Interviewer: The target is a NUMOD4 motif-containing HNH endonuclease from the Bacillus cereus group: MKEQWREIAGFEGYYVSDLGNVKGRRGTILKQQLNDATGYYHVNIRKDGKPRTNTIHRLVAEAFLPEIEGKPQVNHKDGDKTNNNIENLEWVSASENRKHAYANGLIRNIEERSIKAGIGARNNLGKKVILTHKDGRVLTFDSIRQAADEMNLDRRTLMRVAQKKKNYNSIKGYKVELV

The starting antibody Fv, numbered sequentially along each chain, is: VH: DVQLQESGPSLVKPSQTLSLTCSVTGDSVSSGPWSWIRKFPGNRLEYMGYVFGDTNENYNPSLKSRISITRDTSKNQYYLDLNSVTTEDTATYYCANNNPAYWGQGTLVTVSA VL: DIVLTQSPATLSVTPGNSVSLSCRASQSIRKYFHWYQQKSHESPRLLIKYATQLRSGIPSRFSGSGSGTDFTLSINSVETEDFGMYFCQQTYSTNYTFGGGTKLEIK

Co-folded model of the target and the binder:
Amino acid sequence: MKEQWREIAGFEGYYVSDLGNVKGRRGTILKQQLNDATGYYHVNIRKDGKPRTNTIHRLVAEAFLPEIEGKPQVNHKDGDKTNNNIENLEWVSASENRKHAYANGLIRNIEERSIKAGIGARNNLGKKVILTHKDGRVLTFDSIRQAADEMNLDRRTLMRVAQKKKNYNSIKGYKVELV
Amino acid sequence: DVQLQESGPSLVKPSQTLSLTCSVTGDSVSSGPWSWIRKFPGNRLEYMGYVFGDTNENYNPSLKSRISITRDTSKNQYYLDLNSVTTEDTATYYCANNNPAYWGQGTLVTVSA
Amino acid sequence: DIVLTQSPATLSVTPGNSVSLSCRASQSIRKYFHWYQQKSHESPRLLIKYATQLRSGIPSRFSGSGSGTDFTLSINSVETEDFGMYFCQQTYSTNYTFGGGTKLEIK
């Protein structure tokens, strides 16, 4: 499919593509910058002579995706905030976006904290539930109840997998450990 | 300010190639988009296509087998080539830029034996 | 292709009165809709971008409304310089199309 371009409404002379590129009238691709705090790429483009910061995923969605009532936010389907291809973007509600971001952020936070804290620093931690997916994803929860609620899983089934009961090897592709 | 000026023949015979030039001042043809639009007798407008940067062109599907829009950055010009014309290609041809906010004055091309 | 149907084909008006011109799209084109004016012996000029955004230098008596499939150009208190052709355009699809035009003429 050939890359498609649309002018950015409100920013005359600037264009965004369905692959997440931005260019001005000169036709050169503008350099995008990463905001370290949010993880989103953005570009500064001018309106009325003043630079304005615009996130790439929002520019792409506003230009190419039909709006959906009640879903004003833009989510990256694969969780990769650098992948601003139209195929990876969707309009979502704030609730849907928080749930998706929480799951992805929980994985990253747990991995990062585990590295920083070291294995032996567990003084104030209660028993945890670790879900390990066959694709390498790892989710950690404070309890079986929390894991069941957040993953929309049956609590009894989840406990049986955690206890390694016969014929309870995994649940939705996750192995379950109690730590 | 951006200015566009069409030039080329006013009369072309059927089956020949219609070739027009747009001379641009106030901007570079290396930017874009740069387009051709035509107006038929009876006031019907047709968007023919554009070129945008080095490799990004978009042509009206009804013309795709016959049309080529190219540019020459050294002369700051861009071109329309329309092959195998018929009397139905008689129209006023405009070059234009930016959705298009800037239009040339137009040039009437008559296709007649 | 996305068809734009303009109505009426001709609109006769006495200067000082107000008019509305209609353009309907065969499918939703969201806000990717524009209005052009073409006076006799002149090139078209862009009046309104994205259905509602008045271009710099266009008199404030012009305004646009609508989204989706139904769009309106309004001219409040028509002046003699406003007579001519009016065209709508969509840029939602990759094949840009124009409406058939409305002729605004003196009554």

Designer: All structures and outcomes here are computed rather than measured, so real binding may differ.

Interviewer: Do heavy-chain F52→W and light-chain R30→N together make a weaker binder?

Designer: A stronger one, by prediction, and it becomes the current lead. In CDR-H2, tryptophan keeps phenylalanine's contacts with target Y15 and K23, adding packing against R25 and a hydrogen bond to its backbone. In CDR-L1, asparagine gives up a salt bridge to target E67 but bonds to the L65 and E67 backbone, and removes a positive charge near target R6. Either mutation could be responsible.

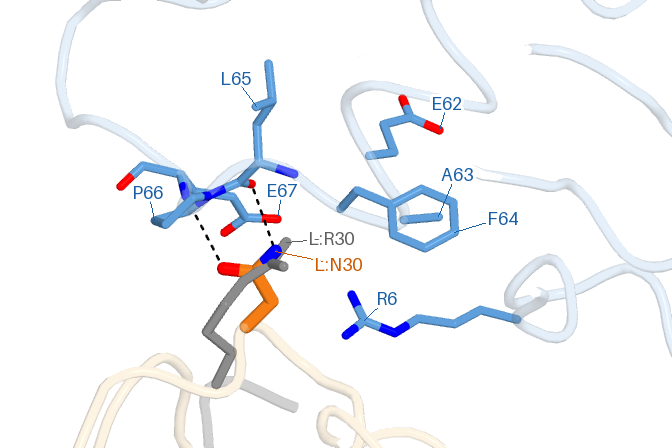
Light-chain R30→N beside target R6 and E62 through E67, with the old side chain gray, the new one orange and target residues blue. Each close-up shows one of several predicted models, with close polar atoms joined by dashes; the description keeps to bonds found in a majority of the models.

Interviewer: What happens to binding with heavy-chain P33→G?

Designer: It is predicted to drop. This CDR-H1 proline only grazes target Y15, and glycine makes no lasting contact. Heavy-chain W52 and E57 also lose hydrogen bonds, so proline's rigidity may help position the surrounding loops.

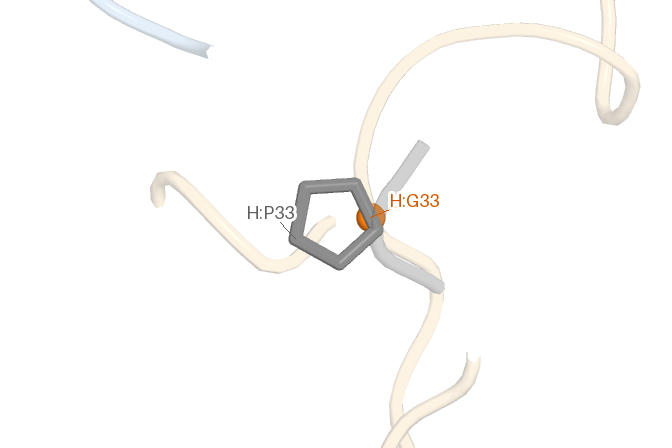
Heavy-chain P33→G, with no target residue near enough to draw.

Interviewer: Does the heavy-chain W52→I variant hold the target more tightly?

Designer: Seemingly not; its modelled grip loosens greatly. The pose shifts, and isoleucine meets target Y15, R26 and G27, abandoning K23 and R25. It has neither tryptophan's broad ring nor its hydrogen-bond donor.

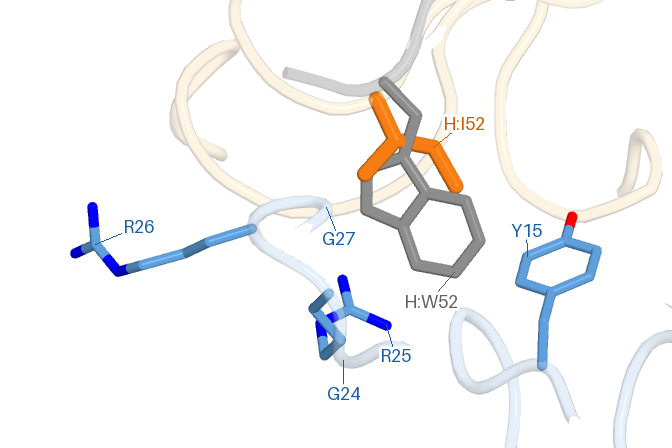
Heavy-chain W52→I near target Y15, R25, R26 and G27, with the old binder overlaid on the new pose.

Interviewer: Rank heavy-chain G32→Q against the current lead: which binds more strongly?

Designer: The lead, by a wide predicted margin. This CDR-H1 glycine bonds backbone to backbone with target R25, an approach that may leave no room for a side chain. The variant cannot be placed reliably, so that remains an inference.

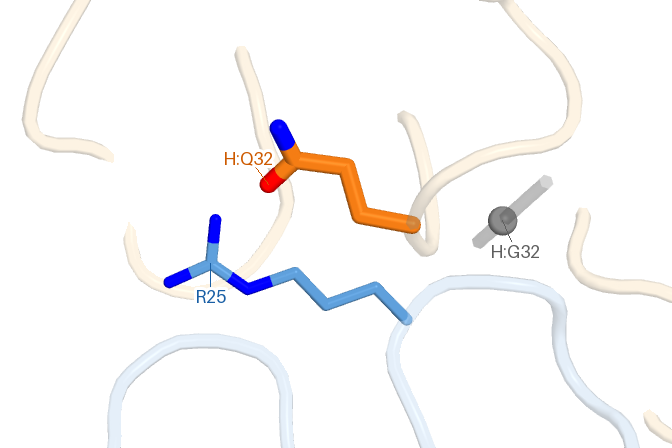
Heavy-chain G32→Q beside target R25.

Interviewer: Do heavy-chain W52→Q and light-chain Y32→E compromise recognition?

Designer: Yes, severely, the predictions say. The tryptophan lies against target Y15, K23 and R25, while the CDR-L1 tyrosine rests on target R6 and A63 and bonds to the E7 backbone. Losing both rings plausibly strips away packing, but the variant's pose is uncertain and the blame cannot be divided.

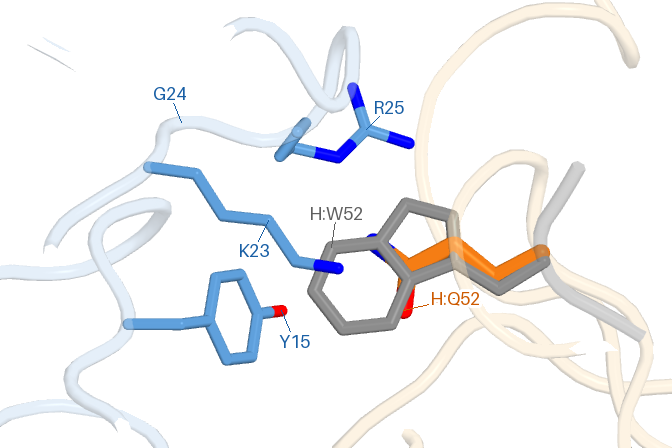
Heavy-chain W52→Q overlaid on the earlier pose, near target Y15, K23 and R25.

Interviewer: Is binding impaired by light-chain Y32→M with Q53→Y?

Designer: Yes, predicted binding is impaired. Methionine keeps target A63 but loses the R6 packing and E7 backbone bond. In CDR-L2, tyrosine settles against target G10, where glutamine only brushed A9 and G10. That gain may be too small to compensate, though neither mutation is tested alone.

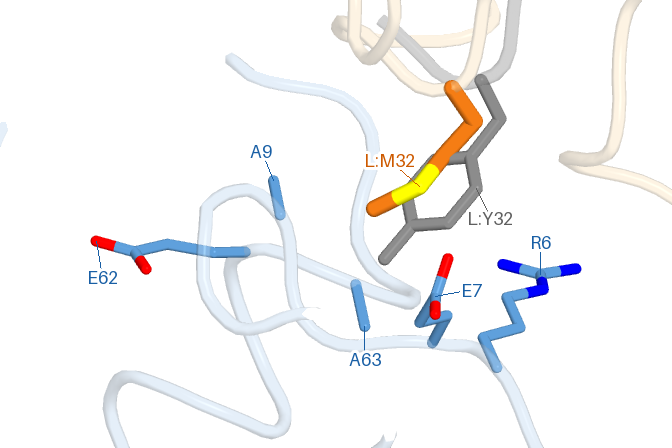
Light-chain Y32→M near target R6, E7 and A63.

Interviewer: Might heavy-chain W52→Y make this a weaker binder?

Designer: Yes, it is expected to be much weaker. Tyrosine still touches target Y15 and K23, but trades R25 for G27 packing and a G24 backbone bond. Heavy-chain E57 and light-chain N30 lose hydrogen bonds too. An aromatic ring alone apparently cannot reproduce tryptophan's fit.

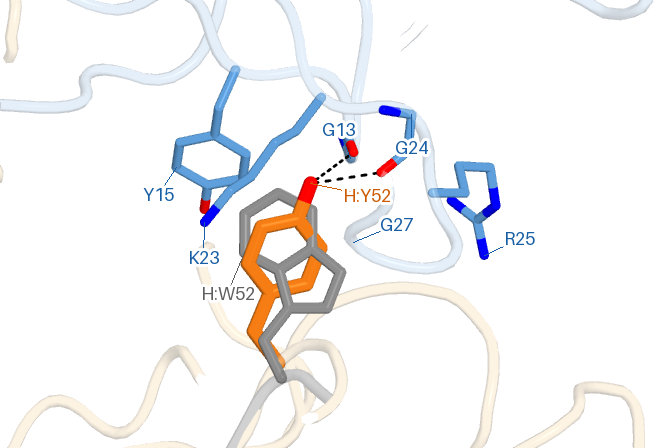
Heavy-chain W52→Y near target Y15, K23, G24 and R25, with the old binder overlaid on the new pose.

Interviewer: What happens to binding with heavy-chain N97→G and P100→D?

Designer: It is predicted to stay put, so the lead is unchanged. In CDR-H3, the asparagine only skims target R25, while the proline and both replacements make no lasting contact. Heavy-chain N98 gains a hydrogen bond to target E12, without evident benefit.

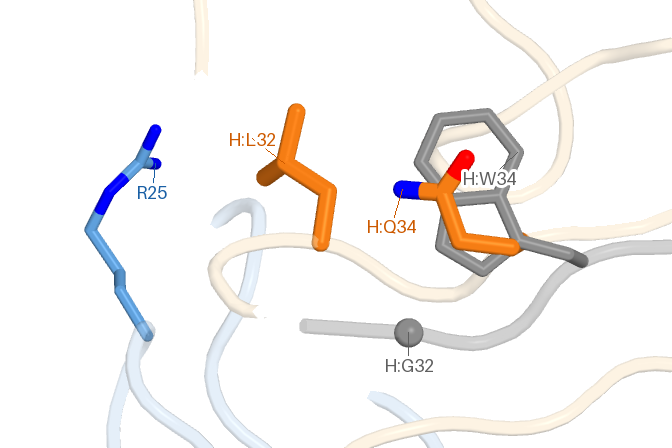
Heavy-chain G32→L and W34→Q beside target R25.

Interviewer: Just before that variant comes heavy-chain G32→L with W34→Q. Does it hold on more tightly?

Designer: Seemingly not; its computed grip is far looser, with no dependable pose. The CDR-H1 tryptophan hardly reaches target R25, whereas the glycine bonds to it. Crowding at heavy-chain 32 would fit the glutamine result, though losing tryptophan may also matter.

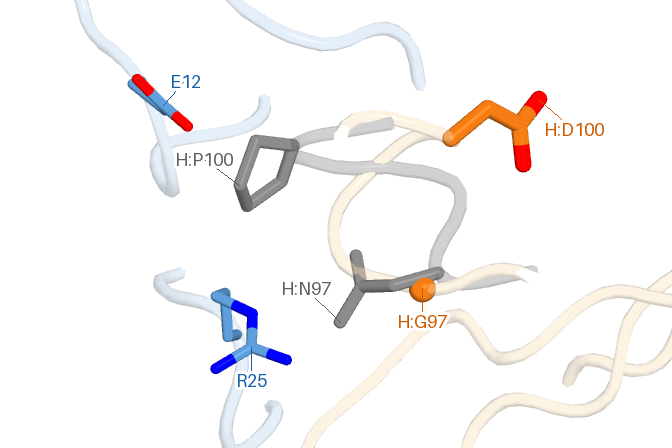
Heavy-chain N97→G and P100→D near target E12 and R25.

Interviewer: Which binds more strongly, light-chain Y92→F or the current lead?

Designer: The variant is predicted to be far stronger and becomes the lead. This CDR-L3 residue keeps its backbone bond to target R6 but loses the bond to the F64 backbone. Its ring now packs against target A63, F64, L65 and P66 instead of R6, and light-chain S28 reaches P66 too. Shedding the hydroxyl probably lets the ring settle into this nonpolar patch.

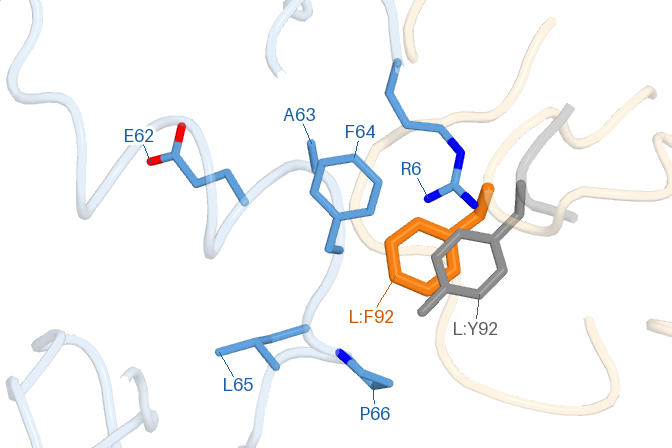
Light-chain Y92→F near target R6 and A63 through P66.

Interviewer: Does light-chain N30→Y compromise recognition?

Designer: Yes, modelled recognition suffers badly. Asparagine bonds to the backbone of target E62, L65 and E67. Tyrosine keeps only the E62 bond and leans on L65 and P66, while neighbouring light-chain contacts rearrange. Its bulk seems poorly suited to that backbone.

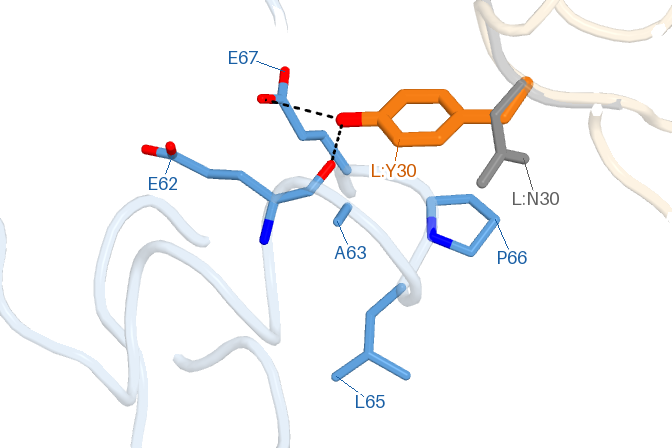
Light-chain N30→Y near target E62, L65, P66 and E67, with the old binder overlaid on the new pose.

Interviewer: Is binding impaired by light-chain F92→M?

Designer: Yes, it is expected to weaken. Methionine keeps the bond to target R6 and the packing from A63 through P66, so the contacts don't explain it. A rigid ring may fill the patch better than a flexible chain.

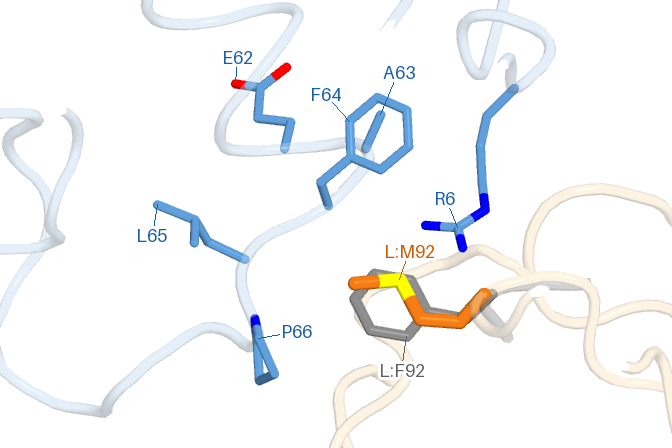
Light-chain F92→M near target R6 and A63 through P66.

Interviewer: Could you tell me whether light-chain N30→I makes a weaker binder?

Designer: Yes, weaker by prediction. Isoleucine packs against target F64, L65 and P66, but its side chain cannot form asparagine's hydrogen bonds. Light-chain F92 also loses much of that patch, suggesting that the two compete for space.

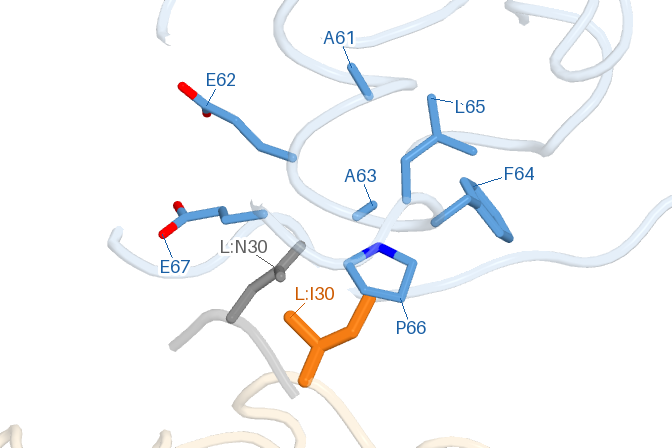
Light-chain N30→I beside target A61 through E67.

Interviewer: What happens with heavy-chain A101→Y and light-chain S28→V?

Designer: Predicted binding goes up, and both join the lead. In CDR-H3, tyrosine hydrogen-bonds to target E7, where alanine had no lasting contact. In CDR-L1, valine touches target P66 as serine did, but offers a more hydrophobic surface. Either or both could help.

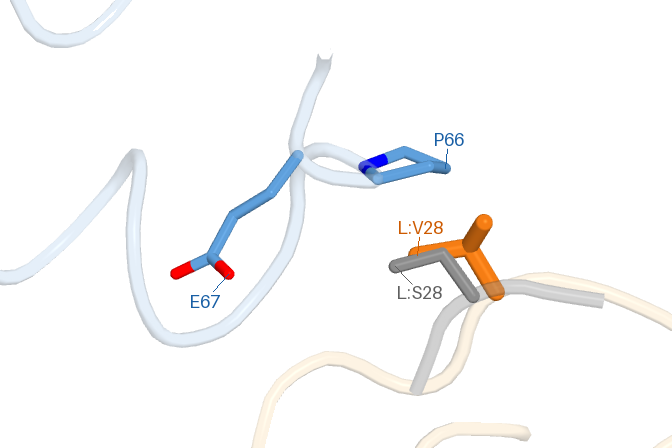
Light-chain S28→V beside target P66 and E67.

Interviewer: Does light-chain N30→T with Y50→M tighten the hold?

Designer: Seemingly not; the modelled hold is much looser. Threonine touches target P66 without asparagine's bonds to the backbone. In CDR-L2, methionine lies against target E7 and A9 but lacks tyrosine's hydrogen bond to E7. Both exchange polar bonds for packing, which may explain the loss.

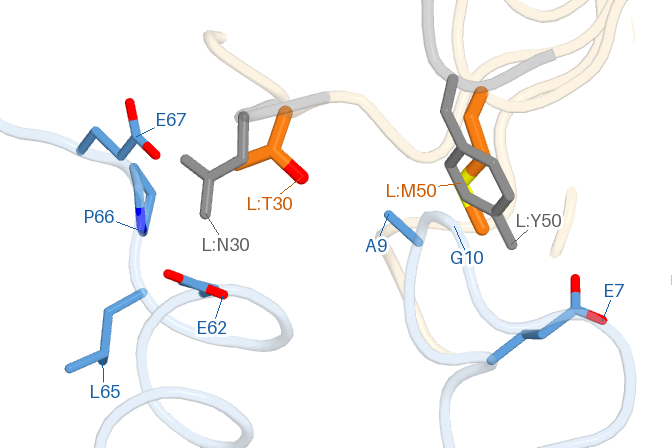
Light-chain N30→T and Y50→M near target E7, A9, E62 and L65 through E67.

Interviewer: How does heavy-chain D27→Q with light-chain Y50→H rank against the current lead?

Designer: The lead is predicted to bind far more strongly. In CDR-H1, neutral glutamine loses aspartate's salt bridge and scarcely meets target R25. Histidine keeps target A9 but loses the E7 bond, perhaps because it is shorter. Heavy-chain S31 also loses its bond to target R25. The two mutations' effects cannot be separated.

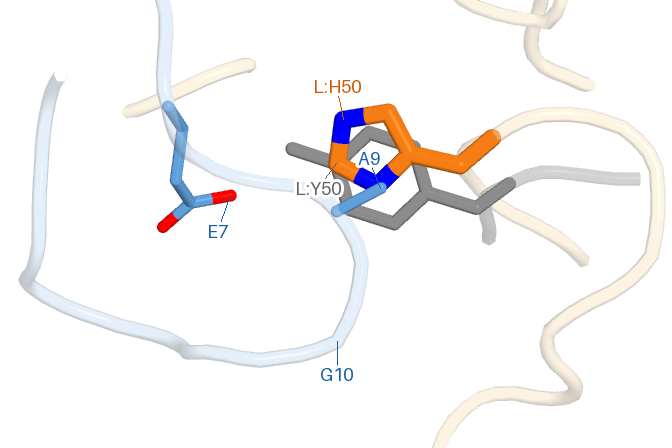
Light-chain Y50→H near target E7, A9 and G10.

Interviewer: Which design comes out best overall?

Designer: The one carrying heavy-chain F52→W and A101→Y with light-chain S28→V, R30→N and Y92→F, predicted to bind far better than the start: VH: DVQLQESGPSLVKPSQTLSLTCSVTGDSVSSGPWSWIRKFPGNRLEYMGYVWGDTNENYNPSLKSRISITRDTSKNQYYLDLNSVTTEDTATYYCANNNPYYWGQGTLVTVSA VL: DIVLTQSPATLSVTPGNSVSLSCRASQVINKYFHWYQQKSHESPRLLIKYATQLRSGIPSRFSGSGSGTDFTLSINSVETEDFGMYFCQQTFSTNYTFGGGTKLEIK

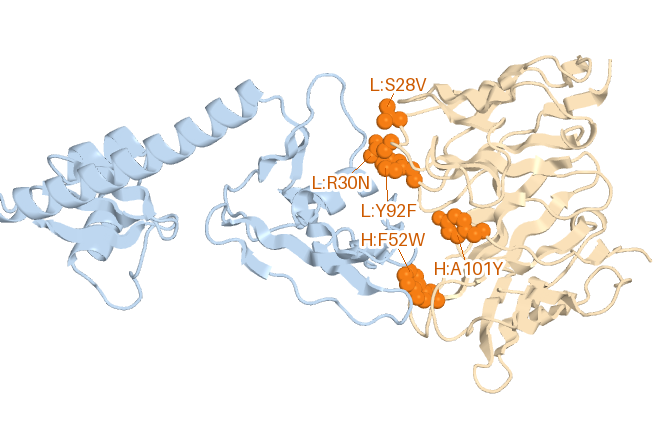
The final complex, with the target pale blue, the binder pale orange and changed side chains as orange spheres.

Interviewer: What does this target want from a binder?

Designer: Around target R25, the predictions favor tryptophan at heavy-chain 52, glycine at 32 for a close backbone approach, proline at 33 and probably an acid at 27. Target E7 appears to suit hydrogen-bond donors, supplied by heavy-chain N99 and Y101 and light-chain Y50.

Along target E62 through E67, they favor phenylalanine at light-chain 92 for nonpolar packing and asparagine at 30 for bonds to the backbone. Light-chain Y32 and V28 seem useful there too, though that evidence comes from paired mutations.

They argue against enlarging heavy-chain G32, replacing the well-fitted rings with smaller or more flexible side chains, and trading the hydrogen bonds of light-chain N30 for bulk.